Biochemist: The target is an OsmC family protein from Devosia sp.

Target sequence: MLEYSISAERVDTAGSTATVRQAVVPLDTSLAGRADAFNPAEMLLAALAACIIKSAERALPVLGFDMRGMSVQLHAVRQDAPPQIVSIDYLVTVDTDESDHRLDLLHKNIRKYGTISNTLTLAVALDGRITRKG

Starting minibinder: GREARRRRLKRQIYDLMDAIMALFFEAESIKRAIEAAGGADGEREARGRRRIRRIDRVLAILRAQMFELEAQLQ

Predicted structure:
């Protein structure tokens, strides 16, 4: 069993911080919003993006997959009543010469063994694609 | 036919990937347990490292089998 713990502190009406070990991230907890920090929904999307990228990094040596780079675009839809994220869509773009089959294999690995994505699919319609950078 | 053969090959490849990942996660779990013990139990550490070496040998075989099946998809 792996366990995770962090702390967060309200700083003022403009925002808050989250801390674990030596890492600190600003949180947009303001009512008006701010341009220089992620709000709660954006932090959720960032966690999913990190999961996708880290799962790919783990899969590369396992599958013998060679890539030059990867990016992820994510989009969430939130309903108003009750306030809830109901869907998340992602597009993974991979810079690689690997075959289409191997690209699909990487995507299946990421989806099956990603902790955050496996957790989110219990509550959110999670849909995604993987494509080759042109 | 050719389509049925390709479906069987893909299933076999996916099953091999799953087996590889199961062993990979077992090896990672053993490595974490060794690190957490910090040298406190040398016998347990030695057993864990022997298991990791065995896992690595099996992983090499399974990866080779998966790559061979992938070549047949061409």
């Amino acid at each position: 069993m792996l366990e995770y713990s962090i702390s967060a502190e309200r700083v003022d009406t403009a925002g808050s911080t989250a801390t674990v070990r030596q890492a600190v991230v600003p949180l947009d907890t303001s009512l008006a919003g701010r341009a220089d920090a992620f709000n709660p929904a954006e932090m959720l999307l960032a966690a999913l993006a990190a999961c996708i990228i880290k799962s790919a990094e783990r899969a590369l040596p396992v599958l013998g997959f060679d890539m030059r780079g990867m990016s992820v675009q994510l989009h969430a839809v939130r309903q108003d009543a009750p306030p809830q994220i109901v869907s998340i869509d992602y597009l993974v773009t991979v810079d690689t010469d690997e075959s289409d089959h191997r690209l699909d294999l990487l995507h299946k690995n990421i989806r099956k063994y990603g902790t955050i994505s496996n957790t989110l699919t219990l509550a959110v319609a999670l849909d995604g694609r993987i494509t080759r950078k042109g | 036919g050719r389509e049925a053969r390709r479906r069987r090959l893909k299933r076999q490849i996916y099953d091999l990937m799953d087996a590889i990942m199961a062993l990979f996660f077992e090896a990672e779990s053993i490595k974490r347990a060794i690190e957490a013990a910090g040298g406190a139990d040398g016998e347990r550490e030695a057993r864990g490292r022997r298991r990791i070496r065995r896992i690595d040998r099996v992983l090499a075989i399974l990866r080779a089998q998966m790559f061979e099946l992938e070549a047949q998809l061409q």

All structures and binding outcomes here are computed, not measured.

Might the binder's R63→H/E70→A/L73→Q variant be expected to bind more poorly?

Structural biologist: Yes, poorer binding is expected. On the binder's second helix, H63 keeps the hydrogen bond to target V62's backbone, and Q73 still touches target H101. But A70 gives up a hydrogen bond to H101 and a salt bridge with target R102, a plausible cost. The starting design stays.

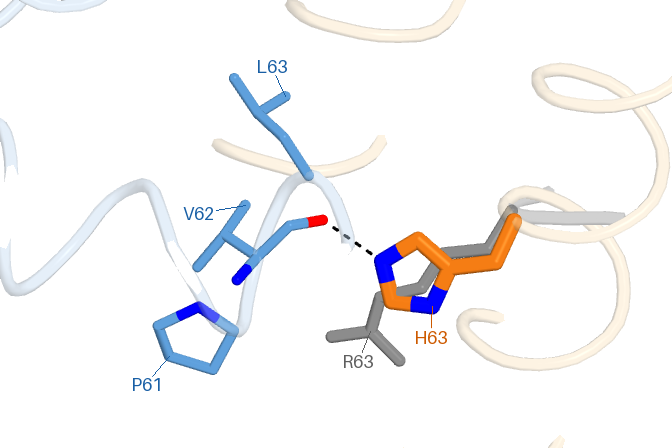
R63→H beside target P61, V62 and L63, with the old side chain gray, the new one orange and target residues blue. Each close-up shows one of several predicted models, with close polar atoms joined by dashes; the text counts only contacts that most of the models share.

Biochemist: Could you estimate whether F25→E/F67→Y/E70→K strengthens, weakens or preserves binding?

Structural biologist: Weakens it greatly, by this estimate, and no reliable pose emerges. F25, on the first helix, originally lies against target R58 and Y113, and F67 against target L63. Losing the F25 ring could hurt, as could putting a positive lysine beside target R102.

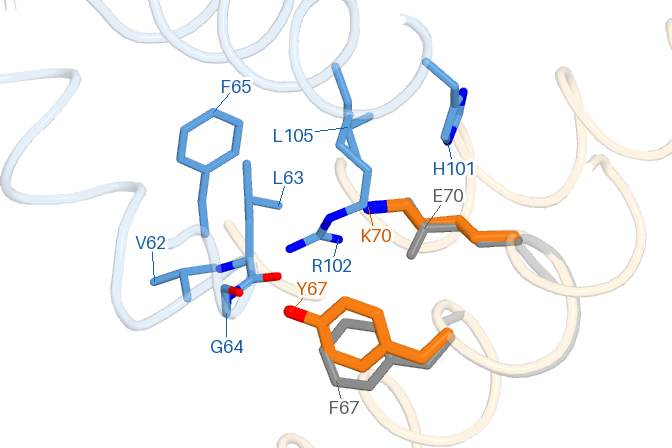
F67→Y/E70→K laid onto the earlier pose, near target L63, G64, H101 and R102.

Biochemist: What happens to affinity with D18→E/F67→A/E70→K?

Structural biologist: Predicted affinity falls sharply, again without a trustworthy pose. D18 originally pairs with target K112 and hydrogen-bonds to target Y113, a geometry that longer glutamate may disturb. Alanine also removes the ring at 67, and the charge reversal at 70 recurs.

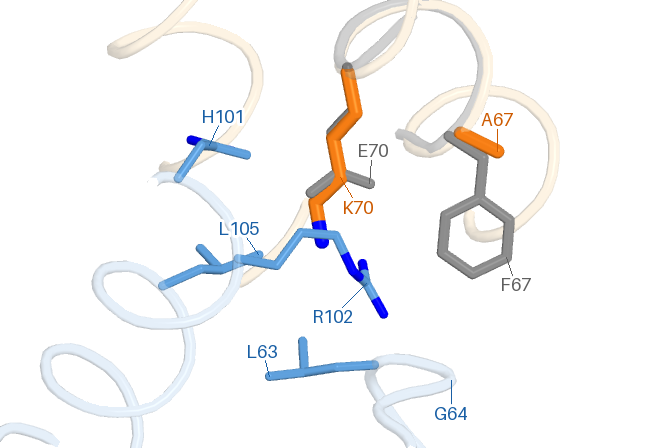
E70→K/F67→A laid onto the earlier pose, near target L63, H101 and R102.

Biochemist: Might R63→I/E70→Y/L73→A bind more poorly?

Structural biologist: Yes, far poorer binding is expected. The placement is uncertain, but isoleucine's side chain cannot hydrogen-bond to target V62, tyrosine cannot form the salt bridge with R102, and alanine offers H101 less surface than leucine.

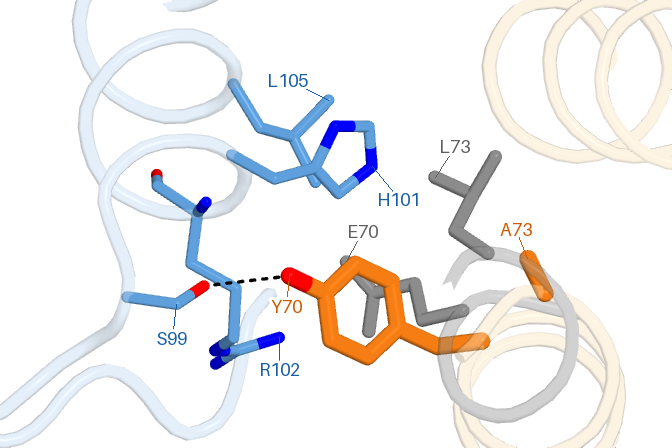
E70→Y/L73→A near target H101 and R102.

Biochemist: Does D18→E/F25→Y/R63→L strengthen, weaken or preserve binding?

Structural biologist: Weakens it greatly, by this estimate. The first two replacements look conservative, yet both alter contacts with target Y113, while leucine removes arginine's hydrogen-bonding group. With no dependable pose, I cannot separate their effects.

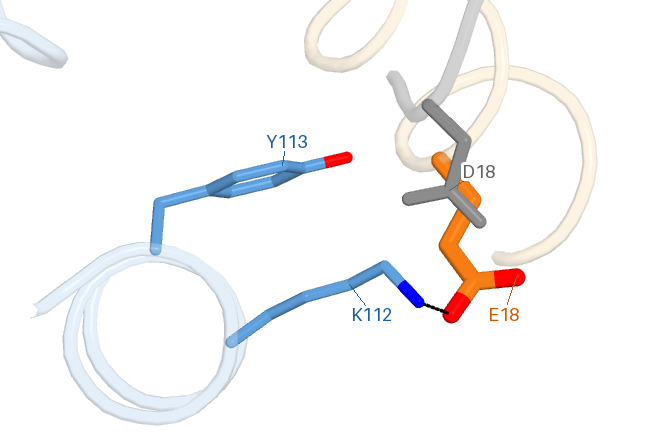
D18→E beside target K112 and Y113.

Biochemist: What happens to affinity with M21→F/F25→N/R32→W?

Structural biologist: Predicted affinity drops steeply, and the pose is unresolved. M21 originally fits among target V62, N109 and Y113, where a rigid ring may be awkward. Asparagine removes the neighboring aromatic surface, and tryptophan changes the side chain that meets target L2. The starting design remains the best so far.

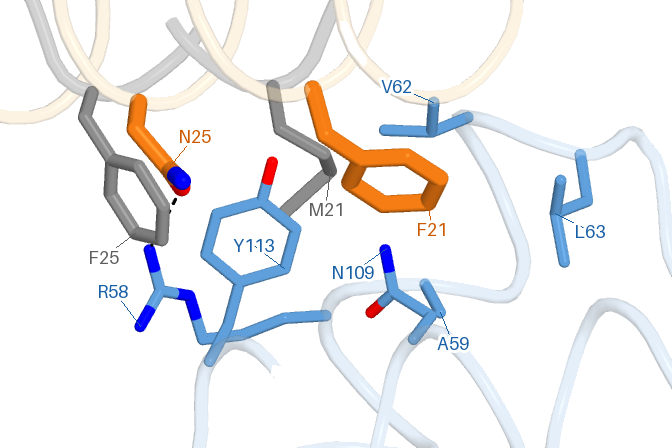
M21→F/F25→N near target R58, V62, N109 and Y113.

Biochemist: Might Y14→E/F24→Y/I52→V be expected to bind more poorly?

Structural biologist: No; it should bind better. E14 trades tyrosine's hydrogen bond to target D104 and packing on L105 for a salt bridge with K108. Y24 keeps target R58 but leaves V62, and position 52 makes no lasting contact either way. Binder M21 also reaches R58, and F67 reaches target G64. The new charge pair may help, though it isn't tested alone. All three replacements carry forward.

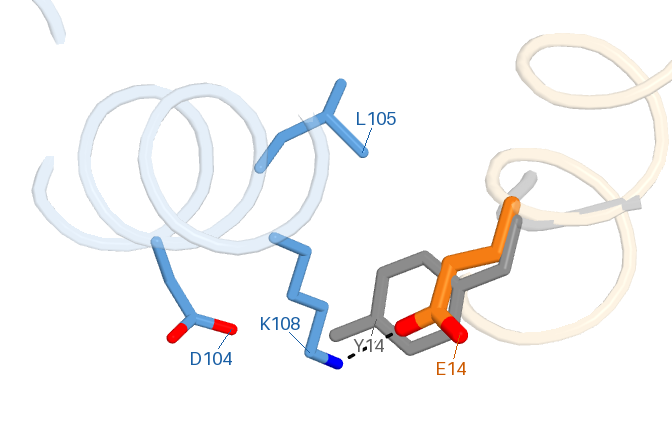
Y14→E beside target D104, L105 and K108.

Biochemist: What is your estimate for adding I13→V/Y24→H/R32→H?

Structural biologist: Binding weakens, by this estimate. The shorter V13 keeps target L105 but loses H101. The histidines retain the contacts with target R58 and L2, though the smaller ring at 24 may cover R58 less well. These replacements are dropped.

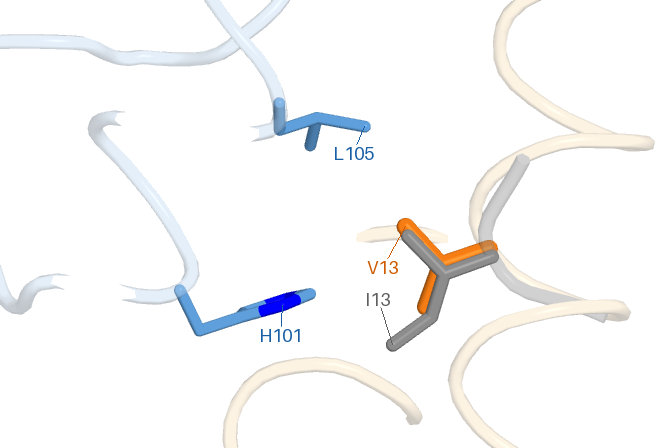
I13→V beside target H101 and L105.

Biochemist: What happens to affinity with D18→N/Y24→H/F67→Y?

Structural biologist: Predicted affinity falls. N18 keeps the hydrogen bond to target Y113 but, being neutral, loses the salt bridge with K112. Y67 gains a hydrogen bond to target G64's backbone, and H24 still meets R58. Either the missing charge or the recurring histidine could be responsible.

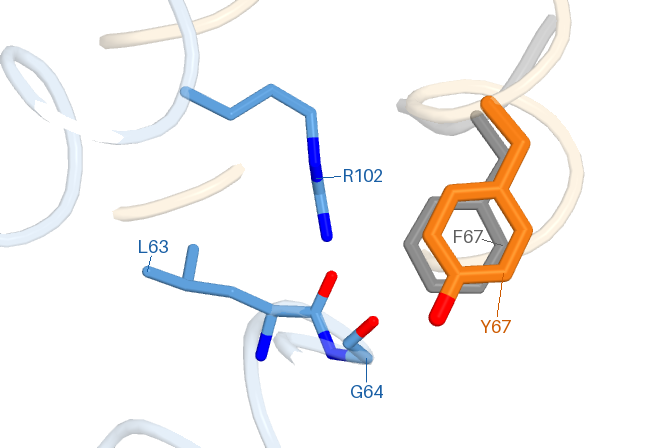
F67→Y near target L63, G64 and R102.

Biochemist: Might K10→L/Y24→W/E70→D bind more poorly?

Structural biologist: No; binding should be similar. L10 settles against target H101, which lysine only grazes, and W24 keeps R58. The shorter D70 exchanges the salt bridge with target R102 for a hydrogen bond to H101. Gains and losses may cancel, and the best design so far is unchanged.

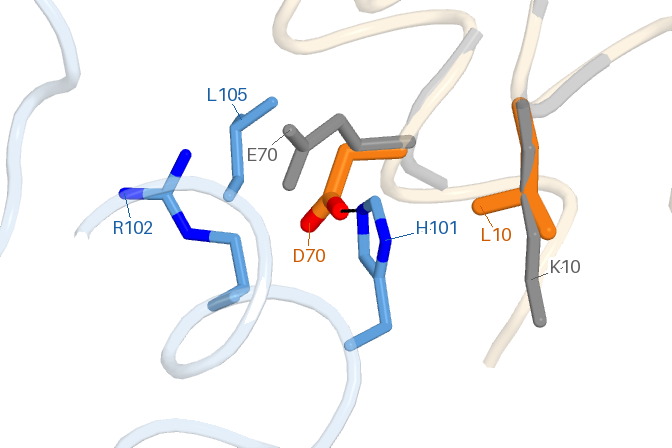
E70→D/K10→L near target H101, R102 and L105.

Biochemist: Does F67→V/E70→K/L73→I strengthen, weaken or preserve binding?

Structural biologist: Weakens it greatly, by this estimate. V67 loses target L63 and G64, while I73 keeps H101. K70 finds a salt bridge with target E98, but sits close to positive R102. Repulsion would fit all three lysine variants, although each also changes position 67.

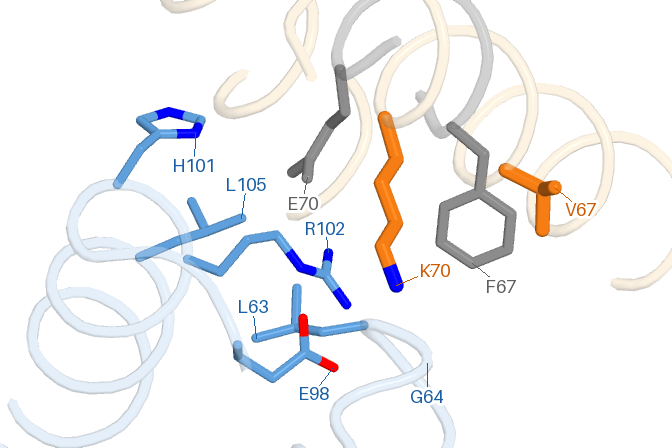
E70→K/F67→V near target L63, G64, E98 and R102.

Biochemist: What happens to affinity with K10→L/I20→M/E70→S?

Structural biologist: Predicted affinity rises. L10 rests on target H101, and S70 hydrogen-bonds to it while giving up the salt bridge with R102. The longer M20 packs against target V62, which isoleucine scarcely reaches. Binder Y24 also gains V62, and M66 gains L105. The similar contacts at 10 and 70 bring no net gain in the W24/D70 variant, so M20 may matter, but nothing isolates it. This becomes the best design so far.

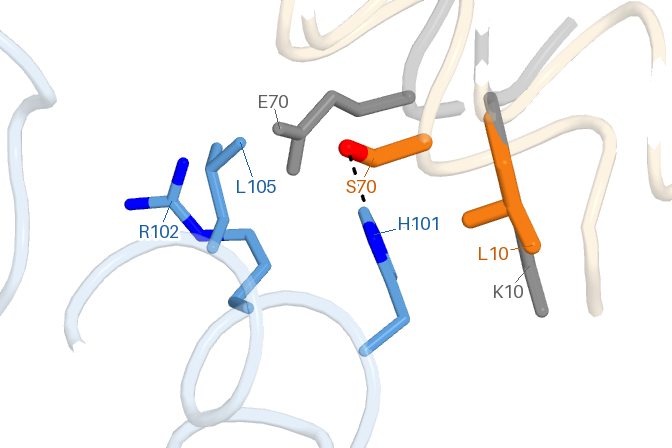
E70→S/K10→L near target H101, R102 and L105.

Biochemist: Might I13→V/M17→L/R32→L on that design bind more poorly?

Structural biologist: Yes, much poorer binding is expected. V13 keeps both its partners here, but L17 loses target L105, retaining L63 and N109, and L32 leaves L2. Binder M21, M66 and S70 also shed contacts, suggesting that branched leucine may fit the center less well than flexible methionine.

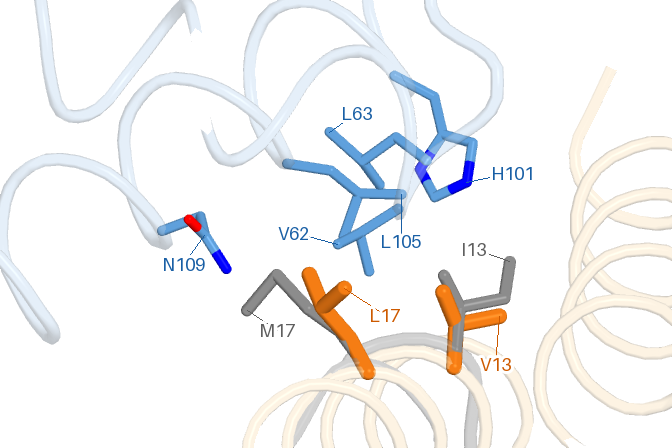
M17→L/I13→V near target L63, H101, L105 and N109.

Biochemist: What is your estimate for M21→L/M66→I/S70→T?

Structural biologist: Binding weakens greatly, by this estimate, with no credible pose. In the best design so far, M21 spans target R58, V62, N109 and Y113, M66 touches L63 and L105, and S70 bonds to H101. All three replacements introduce branching, which these sites may not accommodate.

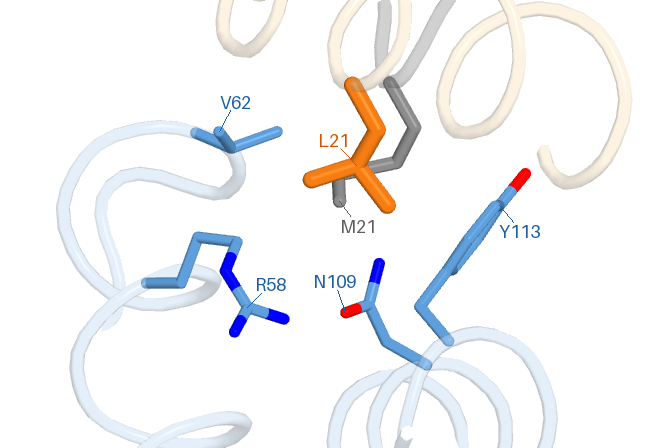
M21→L among target R58, V62, N109 and Y113.

Biochemist: What happens to affinity with I13→A/L59→I/F67→D?

Structural biologist: Predicted affinity holds about steady. A13 only brushes target H101 and L105, D67 loses G64 and hardly meets R102, and position 59 stays off the interface. The contacts don't readily explain this tolerance, but neither large side chain seems indispensable. The best design so far stands.

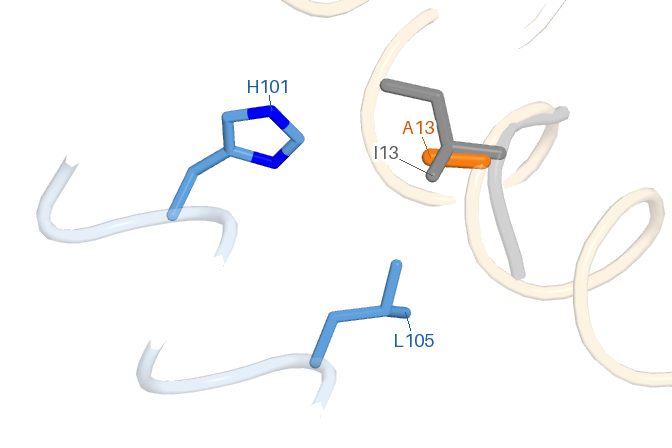
I13→A beside target H101 and L105.

Biochemist: Might L10→V/R63→M/S70→T bind more poorly?

Structural biologist: Yes, poorer binding is expected. V10 keeps target H101, but M63 exchanges arginine's hydrogen bonds to the backbone of target P61 and V62 for packing on G64. T70 loses the hydrogen bond to H101 despite having a hydroxyl. Those polar losses are plausible causes.

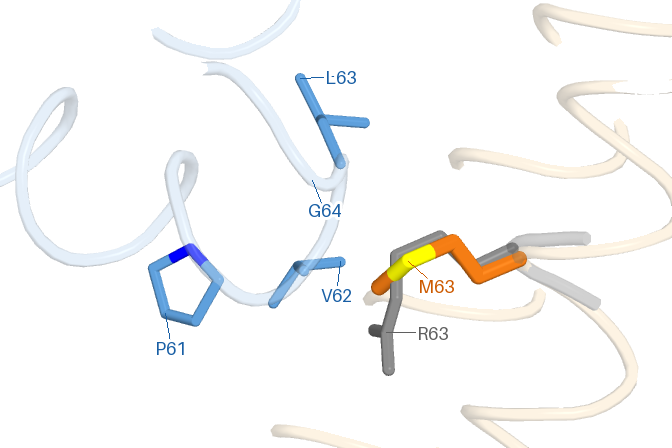
R63→M near target P61, V62, L63 and G64.

Biochemist: Does I13→H/F25→Y/F67→Y strengthen, weaken or preserve binding?

Structural biologist: Weakens it greatly, by this estimate. Each new side chain gains a hydrogen bond, to target H101, R58 and the G64 backbone respectively. However, H13 leaves target L105, and binder M21 loses R58. Perhaps the new bonds don't repay the cost of taking polar groups out of water.

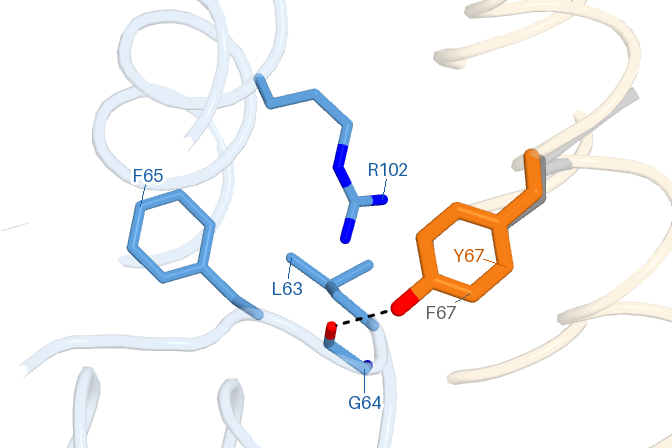
F67→Y near target L63, G64 and R102.

Biochemist: What happens to affinity with I13→N/M21→N/F25→E?

Structural biologist: Predicted affinity falls sharply. N13 hydrogen-bonds to target H101 but loses its packing, N21 retains only Y113, and E25 gains a salt bridge with R58 while leaving Y113. Binder M17 also loses target L63. Polar contacts appear to be poor substitutes for this nonpolar surface.

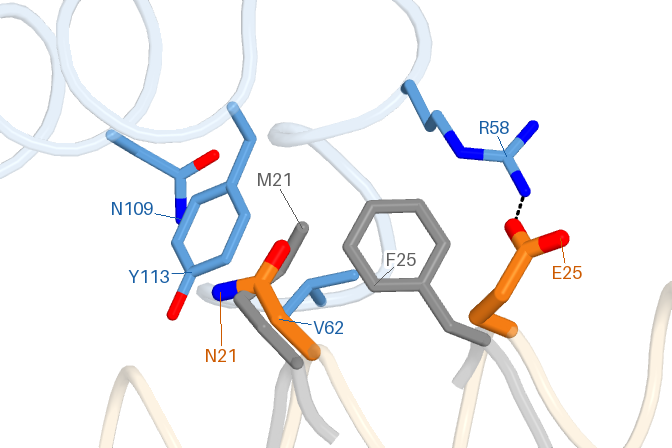
M21→N/F25→E near target R58, V62, N109 and Y113.

Biochemist: Which design is best overall?

Structural biologist: The one carrying K10→L/Y14→E/I20→M/F24→Y/I52→V/E70→S. It is predicted to bind far better than the start, with a confidently modelled interface.

Final sequence: GREARRRRLLRQIEDLMDAMMALYFEAESIKRAIEAAGGADGEREARGRRRVRRIDRVLAILRAQMFELSAQLQ

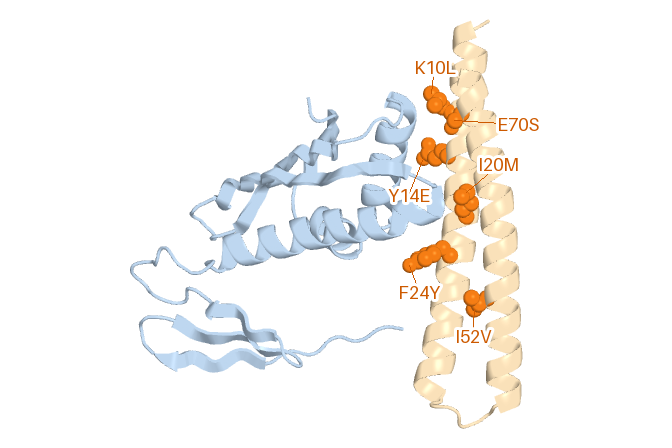
The final complex, with the target pale blue, the binder pale orange and side chains that differ from the start as orange spheres.

Biochemist: What does this target want from a binder?

Structural biologist: The predictions favor a nonpolar center, with flexible methionines at binder positions 17, 20, 21 and 66 covering target V62, L63, L105 and N109. Beside them, F25 lies against target R58 and Y113, and Y24 against R58 and V62.

Around that center, they favor acidic E14 and D18 facing target K108 and K112, and R63 bonding to the backbone of P61 and V62. Target H101 suits a small hydrogen-bonding serine at 70, with leucines at 10 and 73. Positions 13 and 67 can accept smaller side chains in at least one combination.

They disfavor lysine at 70, histidine at 24, branched replacements for the central methionines, and any tested substitute for D18, M21, F25 or R63. Because every step combines replacements, these preferences are inferences about individual positions.